# A nanobody against a Flavobacterium DUF3858 protein

A leucine on a β-strand sits where this nanobody's CDR2 and CDR3 loops meet their target, a DUF3858 domain-containing protein from Flavobacterium. Beside it runs a helical surface rich in glutamate and lysine. All structures here, and all verdicts on binding, come from computation rather than measurement.

Target sequence: MLFFLNEKNPFKQEKREYPVDFGFPFAKRYAITITLPDNFEVENLPKSLGLIMEDNLGVFKFDVAVVDKKIQLSMIHQINEAIFPVDKYEMLKEYYKTMIAKQTEKIVLKRI

Starting nanobody: QVQLVESGGGSVQAGGSLRLSCAASGRTISTYAMAWFRQAPGKERENVAVISPRGDLKYYAESVKGRFTISRDNAKNTVYLQMNSLKPEDTAVYYCAAGRGFGPLGWKEDPYSYWGQGTQVTVSS

The predicted pose of the binder on its target:
Amino acid sequence: MLFFLNEKNPFKQEKREYPVDFGFPFAKRYAITITLPDNFEVENLPKSLGLIMEDNLGVFKFDVAVVDKKIQLSMIHQINEAIFPVDKYEMLKEYYKTMIAKQTEKIVLKRI
Amino acid sequence: QVQLVESGGGSVQAGGSLRLSCAASGRTISTYAMAWFRQAPGKERENVAVISPRGDLKYYAESVKGRFTISRDNAKNTVYLQMNSLKPEDTAVYYCAAGRGFGPLGWKEDPYSYWGQGTQVTVSS
């Protein structure tokens, strides 16, 4: 459904022996509006959530709502450090797994 | 194997605060993801907050973000939910749950094998 977002988890190794280096802190922000045809309505929306790393290391926010026949979706993926020590690898792996799973959740429509 | 008992519920005026506790026994919870769910009358049970086994990753439902804080004390085998700026919409039975992994499905009920009996929270206008 959300083909414009990061679709691959870059952290596939079970264990890692050196730091993860993003190069710099960053934020990716997306705002998407989907206008529904008059003969359709939303049957199911993904739930909004906020995912937070310890020590303000990063945050993922996912907000979705229906307003006036429009699905409004906003997303923030923010990493606040360039370099993550090895002991943060499991946290990063789970963060990305969770974020990607959320980004690929379905919006279900039904014909009226 | 793991038994969960919630406490700290009660009645409070809107804008007030409560702190829920979830005491675990039988096994240490240090390897479990822990969650709080809630169920209001006539509604489906919903995830409120989840904390990873190490406590280094947390997530919250949008409806409670900025107001609720999940935390854990693995030495005391206990999980907490600090609820601030309470609203009448927060009125529900709150359940503590434990599951084996944080995972992509951590906001759903399926990963959670152990559940408490629940504690009532009532927020009046």
């Amino acid at each position: 459904m959300l083909f414009f977002l990061n679709e691959k988890n870059p952290f596939k190794q079970e264990k890692r022996e050196y730091p993860v280096d993003f190069g710099f802190p960053f934020a990716k922000r997306y705002a998407i509006t989907i206008t529904l045809p008059d003969n359709f309505e939303v049957e199911n929306l993904p739930k909004s959530l906020g995912l937070i790393m310890e020590d303000n290391l990063g945050v993922f926010k996912f907000d979705v709502a229906v307003v006036d026949k429009k699905i409004q979706l906003s997303m923030i993926h923010q990493i606040n450090e360039a370099i993550f020590p090895v002991d943060k690898y499991e946290m990063l792996k789970e963060y990305y797994k969770t974020m990607i799973a959320k980004q690929t959740e379905k919006i279900v429509l039904k014909r009226i | 194997q793991v038994q969960l008992v919630e406490s700290g519920g009660g009645s409070v005026q809107a804008g007030g605060s409560l702190r829920l506790s979830c005491a675990a026994s039988g096994r240490t919870i240090s390897t479990y993801a822990m969650a709080w769910f809630r169920q209001a009358p006539g509604k489906e049970r919903e995830n409120v907050a989840v904390i990873s086994p190490r406590g280094d990753l947390k997530y919250y439902a949008e409806s409670v973000k900025g107001r609720f804080t999940i935390s854990r004390d693995n030495a005391k085998n206990t999980v907490y939910l600090q609820m601030n700026s309470l609203k009448p919409e927060d009125t529900a039975v709150y359940y503590c749950a434990a599951g084996r992994g944080f995972g992509p499905l951590g906001w759903k009920e399926d990963p959670y094998s152990y559940w408490g009996q629940g504690t009532q929270v009532t927020v009046s206008s």

Initially, binder Asp56, Lys58 and Tyr60 pair their backbones with target Glu54, Ile52 and Gly50, while CDR3 lies mainly against the helical surface. Each mutant is made from and compared with the working design, the best so far.

## Side chains across the strand and helix

What happens when Tyr59→Leu in CDR2 joins Phe102→Tyr and Pro104→Val in CDR3? The mutant ranks worse and is dropped. Both original aromatics rest on target Leu51, and the proline on target Lys97 and Ala101. The mutant cannot be placed reliably, and no single swap can be blamed.

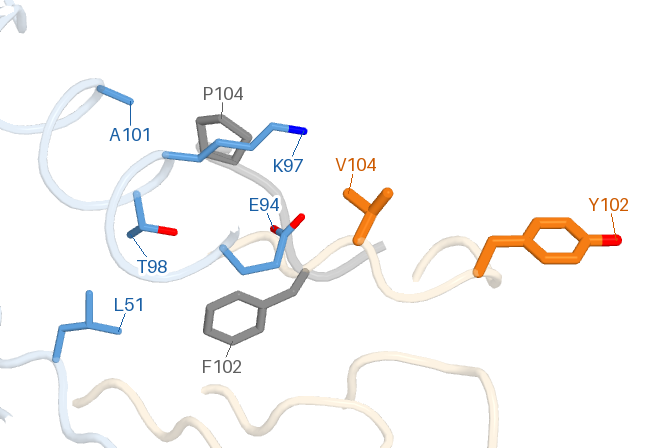
Pro104→Val and Phe102→Tyr overlaid on the earlier pose, with old side chains gray, new ones orange, and target Leu51, Glu94, Lys97, Thr98 and Ala101 blue. The close-ups each come from a single predicted structure, whose polar contacts are dashed; the text counts only contacts that most of the models share.

How does Leu57→Tyr in CDR2 fare? It is predicted to diminish binding sharply. The leucine nestles among target Leu51, Met53, Met91, Glu94 and Tyr95, whereas tyrosine yields no dependable pose. This largely hydrophobic pocket probably lacks room for a hydroxyl-tipped ring, and leucine stays.

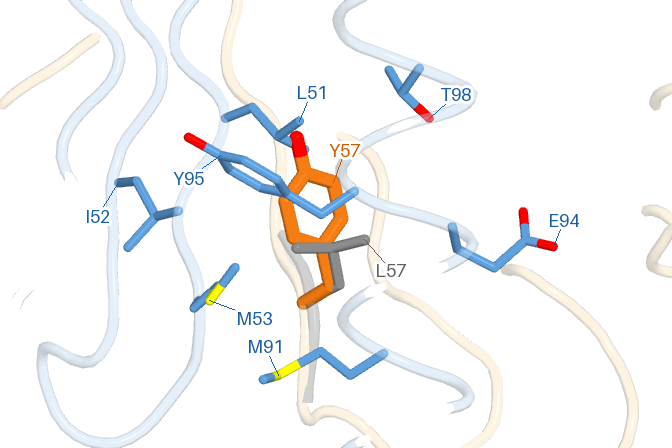
Leu57→Tyr on the earlier pose, amid target Leu51, Met53, Met91 and Tyr95.

What about Pro104→Phe alone? It ranks far worse, so the starting design stands. Proline fits against target Lys97 and Ala101, but the mutant's position is uncertain. A bulky ring may be too much this close to the helix.

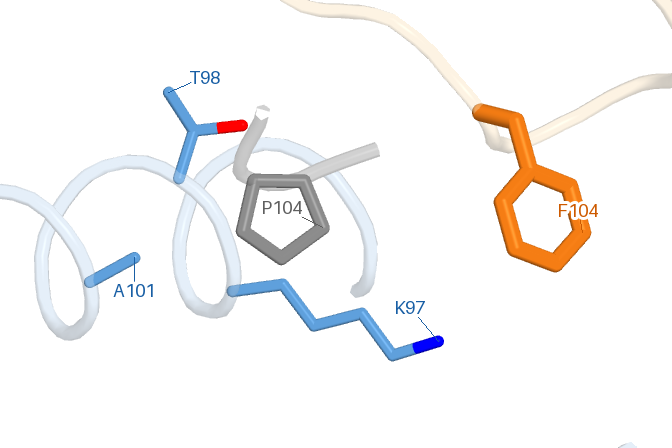
Pro104→Phe on the earlier pose, beside target Lys97, Thr98 and Ala101.

What does Trp107→Asn do in CDR3? Predicted binding is essentially unchanged, and the swap is not adopted. Tryptophan covers target Leu49, Thr98 and Lys102 and hydrogen-bonds to target Glu105; asparagine merely grazes target Lys47. Other losses include binder Tyr60's backbone bond to target Gly50. The contacts do not explain this tolerance.

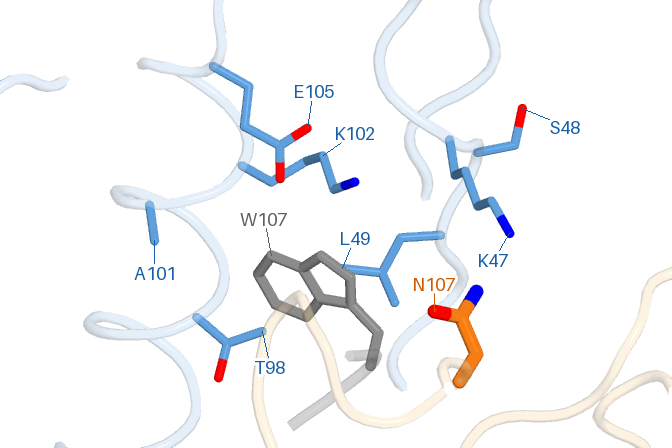
Trp107→Asn with target Lys47, Leu49, Thr98, Lys102 and Glu105.

And Lys58→Ile in CDR2? This swap is predicted to destabilize the complex greatly and is discarded. Lysine pairs with target Ile52 through the backbone, which isoleucine could also do in principle, yet no convincing arrangement emerges. That bond alone cannot account for the result.

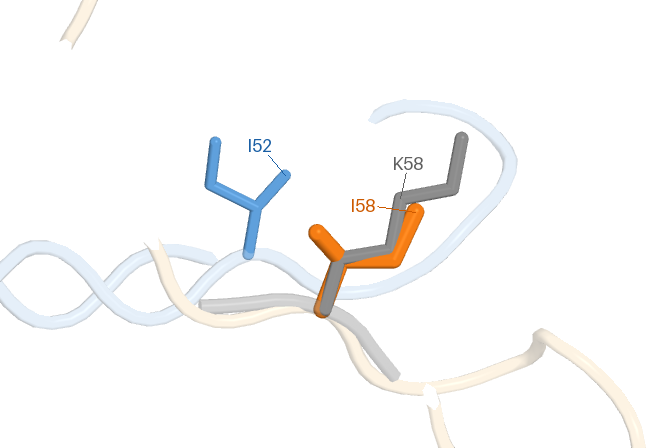
Lys58→Ile on the earlier pose, next to target Ile52.

## Along the helical face

Where does Pro104→Ser lead? The modelled interface improves, and serine enters the working design. Proline's packing gives way to light contact with target Lys97, Thr98 and Ala101, while binder Gly103 gains a backbone hydrogen bond to target Thr98. A small, less rigid residue may let the loop settle against the helix.

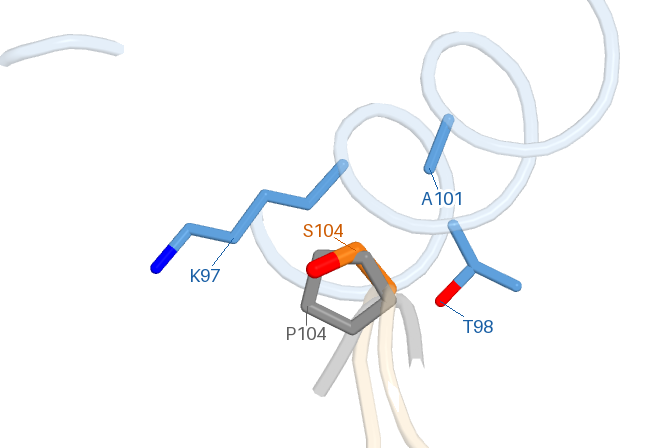
Pro104→Ser facing target Lys97, Thr98 and Ala101.

What follows from Ser52→Asn in CDR2? It is expected to enhance affinity and is carried forward. Serine has no lasting contact, but the longer asparagine touches and hydrogen-bonds to target Glu94. Binder Arg54 gains a salt bridge to that glutamate and a bond to target Glu90's backbone, although binder Gly103 loses its bond to target Glu94. The amide plausibly helps organize this polar patch.

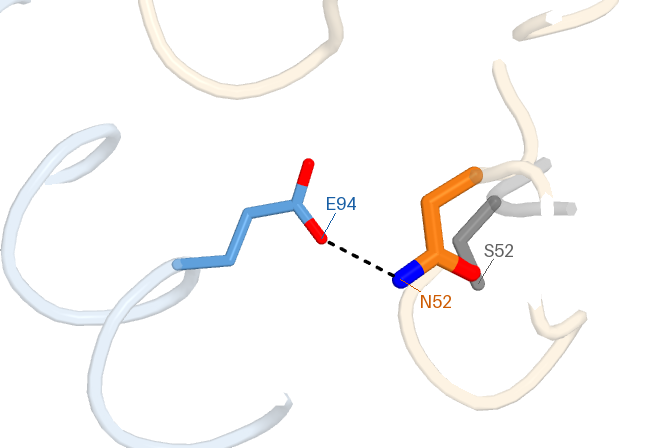
Ser52→Asn beside target Glu94.

How does CDR3 take Gly106→Ile? The mutant ranks far worse, so glycine remains. Glycine makes no consistent target contact, and the mutant has no trustworthy pose. A branched side chain might disturb this version of the loop, but the contacts offer no explanation.

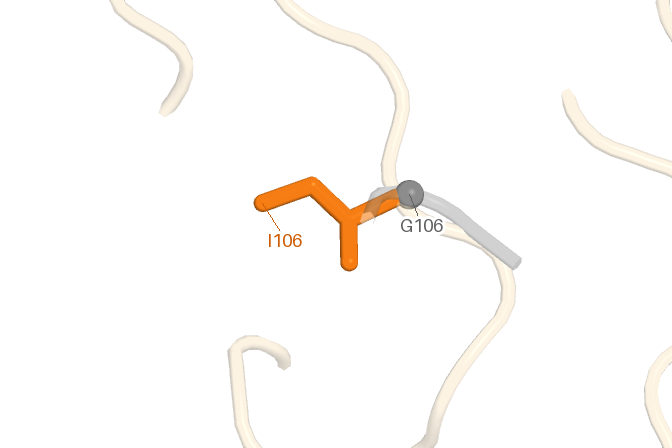
Gly106→Ile on the earlier pose, with no target residue near enough to draw.

## Around the acidic patch and pocket

What comes of Asp56→Phe in CDR2? The modelled interface deteriorates markedly, and the swap is rejected. Aspartate sits near the like charges of target Glu54 and Glu94. Phenylalanine removes that repulsion, keeps the backbone pairing and adds packing against target Glu90 and Glu94. However, binder Arg54 loses its hold on those last two, suggesting that the ring displaces useful polar interactions.

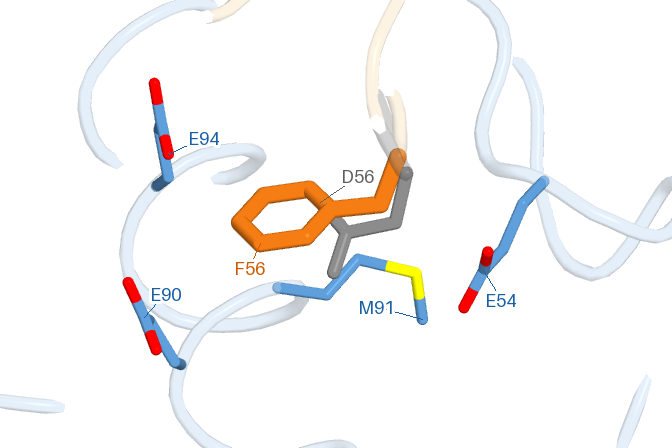
Asp56→Phe among target Glu54, Glu90, Met91 and Glu94.

What is the effect of Gly103→Pro in CDR3? It is expected to reduce affinity and is left behind. Glycine brushes target Glu94, Thr98 and Ala101; proline keeps no regular contact. Binder Tyr59 also leaves target Leu51, and binder Trp107 loses its bond to target Glu105, perhaps because proline reshapes the loop.

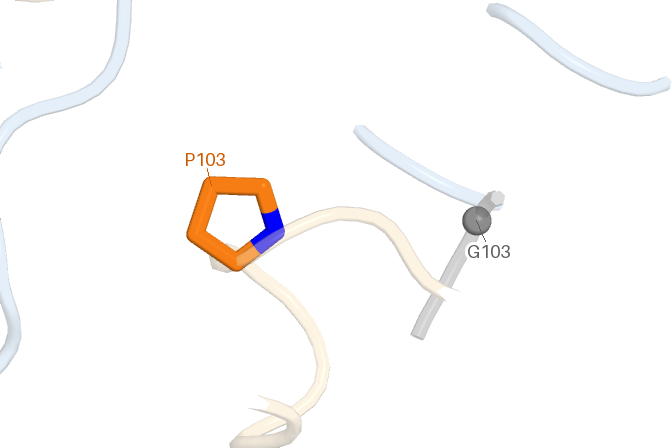
Gly103→Pro with the old binder overlaid on the new pose and no target residue in drawing range.

How about Arg54→Val in CDR2? Predicted binding falls steeply, so the working design is unchanged. Arginine reaches the backbone of target Glu90 and the carboxylate of target Glu94, while the mutant finds no reliable placement. A short, nonpolar side chain probably suits this acidic surface poorly.

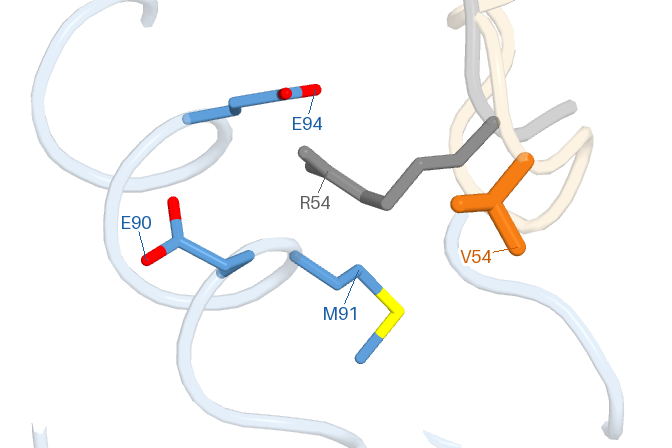
Arg54→Val near target Glu90, Met91 and Glu94.

What does Leu57→Tyr do now that the binder carries Asn52 and Ser104? Again it ranks far worse and is dropped. Leucine here lies against target Met53, Met91, Glu94 and Tyr95, and tyrosine leaves the pose unresolved. The repeat supports the idea of a tight pocket.

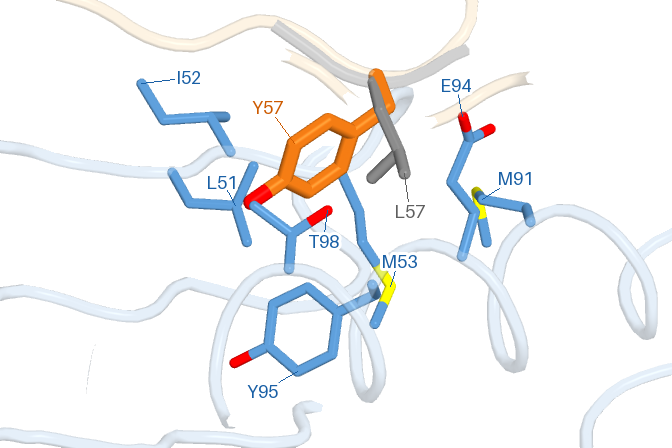
Leu57→Tyr on the earlier pose, surrounded by target Met53, Met91, Glu94 and Tyr95.

What if Arg54→Lys and Asp56→Asn in CDR2 accompany Phe102→Thr in CDR3? Together they are predicted to boost binding, and all join the working design. Lysine bonds to the backbone of target Asp87, giving up arginine's contacts with target Glu90 and Glu94. Asparagine preserves aspartate's backbone pairing and packing without its negative charge. Threonine only skims target Lys97, where phenylalanine lay against target Leu51, Glu94 and Thr98. Relief of repulsion is a plausible reason, but no swap is tested alone.

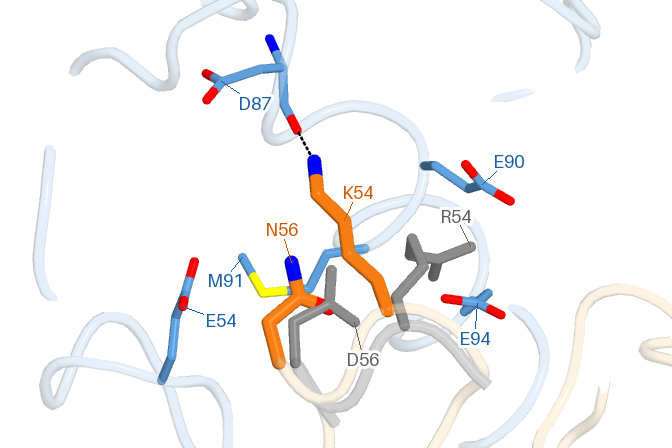
Asp56→Asn and Arg54→Lys with target Glu54, Asp87, Glu90, Met91 and Glu94.

## CDR3 and the helix's charged residues

How does Gly106→Ile fare in this working design? It ranks about the same and is not kept. Neither residue steadily touches the target. Elsewhere, gains such as a bond from binder Tyr59 to target Glu94 accompany losses such as binder Ser104's packing against target Lys97. The swap's cost apparently depends on the surrounding sequence.

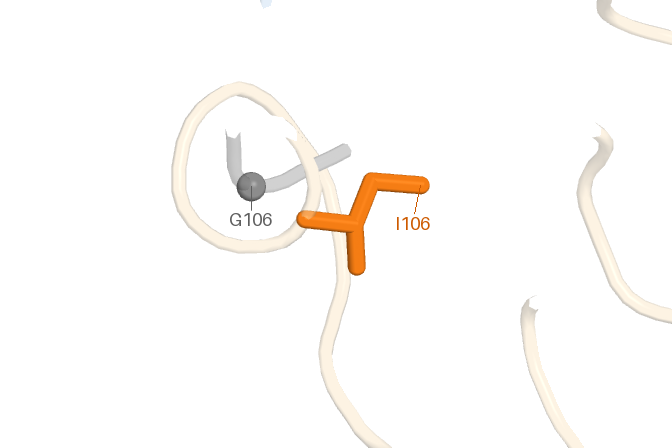
Gly106→Ile, with no target residue close enough to show.

What does Lys108→Tyr bring? It is predicted to destabilize the complex, so lysine stays. A salt bridge with target Glu105 becomes a hydrogen bond, and binder Trp107 loses its own bond to that glutamate. A new salt bridge between binder Glu62 and target Lys61 seemingly fails to compensate.

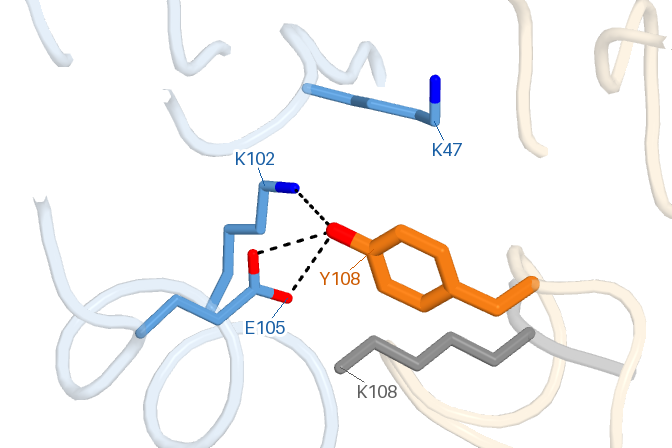
Lys108→Tyr near target Lys47, Lys102 and Glu105.

And Gly103→His? The mutant ranks worse and is set aside. Glycine lightly touches target Lys93, Glu94 and Lys97, whereas histidine rests against and hydrogen-bonds to target Lys97. These added contacts do not explain the decline; as with proline, losing glycine's backbone freedom may matter.

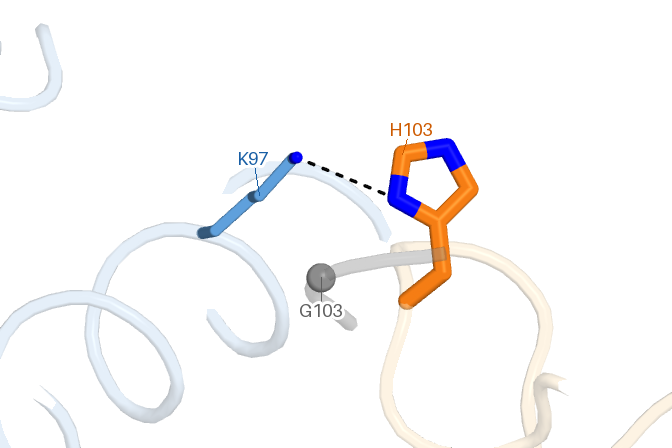
Gly103→His beside target Lys97, with the old binder overlaid on the new pose.

What results from combining Gly106→Ile, Lys108→Tyr and Asp110→Ser? The set is expected to reduce affinity substantially and is not retained. Of the original residues, only lysine consistently engages the target, at Glu105. Losing that salt bridge may contribute, but the mutant cannot be positioned with confidence and the serine is never tested separately.

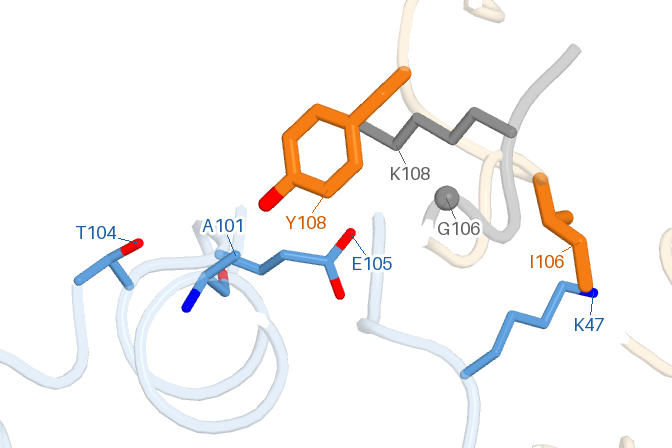
Lys108→Tyr and Gly106→Ile on the earlier pose, with target Lys47, Ala101, Thr104 and Glu105.

## The whole interface

The best design overall carries Ser52→Asn, Arg54→Lys, Asp56→Asn, Phe102→Thr and Pro104→Ser. It ranks far better than the start, and its interface is predicted with moderate confidence.

Final nanobody: QVQLVESGGGSVQAGGSLRLSCAASGRTISTYAMAWFRQAPGKERENVAVINPKGNLKYYAESVKGRFTISRDNAKNTVYLQMNSLKPEDTAVYYCAAGRGTGSLGWKEDPYSYWGQGTQVTVSS

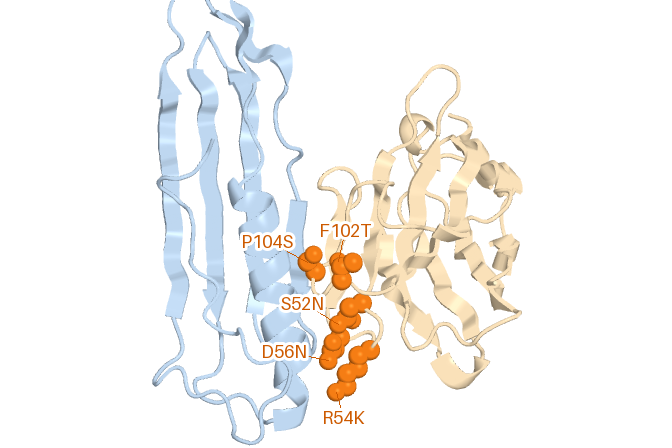
The final complex, with the target pale blue, the binder pale orange and side chains that differ from the start as orange spheres.

The predictions favor a binder that pairs with the target's strand through the backbones of positions 56, 58 and 60 and fills the adjacent pocket with Leu57. Facing the acidic patch, they favor an amide at binder position 52, a long, positive side chain at 54 and probably a compact, neutral, polar one at 56. In CDR3 they favor glycine at 103, a small residue such as serine at 104, and lysine at 108 to meet target Glu105. Binder Trp107 makes broad contact but appears replaceable.

The modelled results argue against aromatic rings at binder positions 56, 57, 104 and 108, branched hydrophobic residues at 54 and 58, and proline or histidine at 103. Isoleucine at 106 is neutral at best.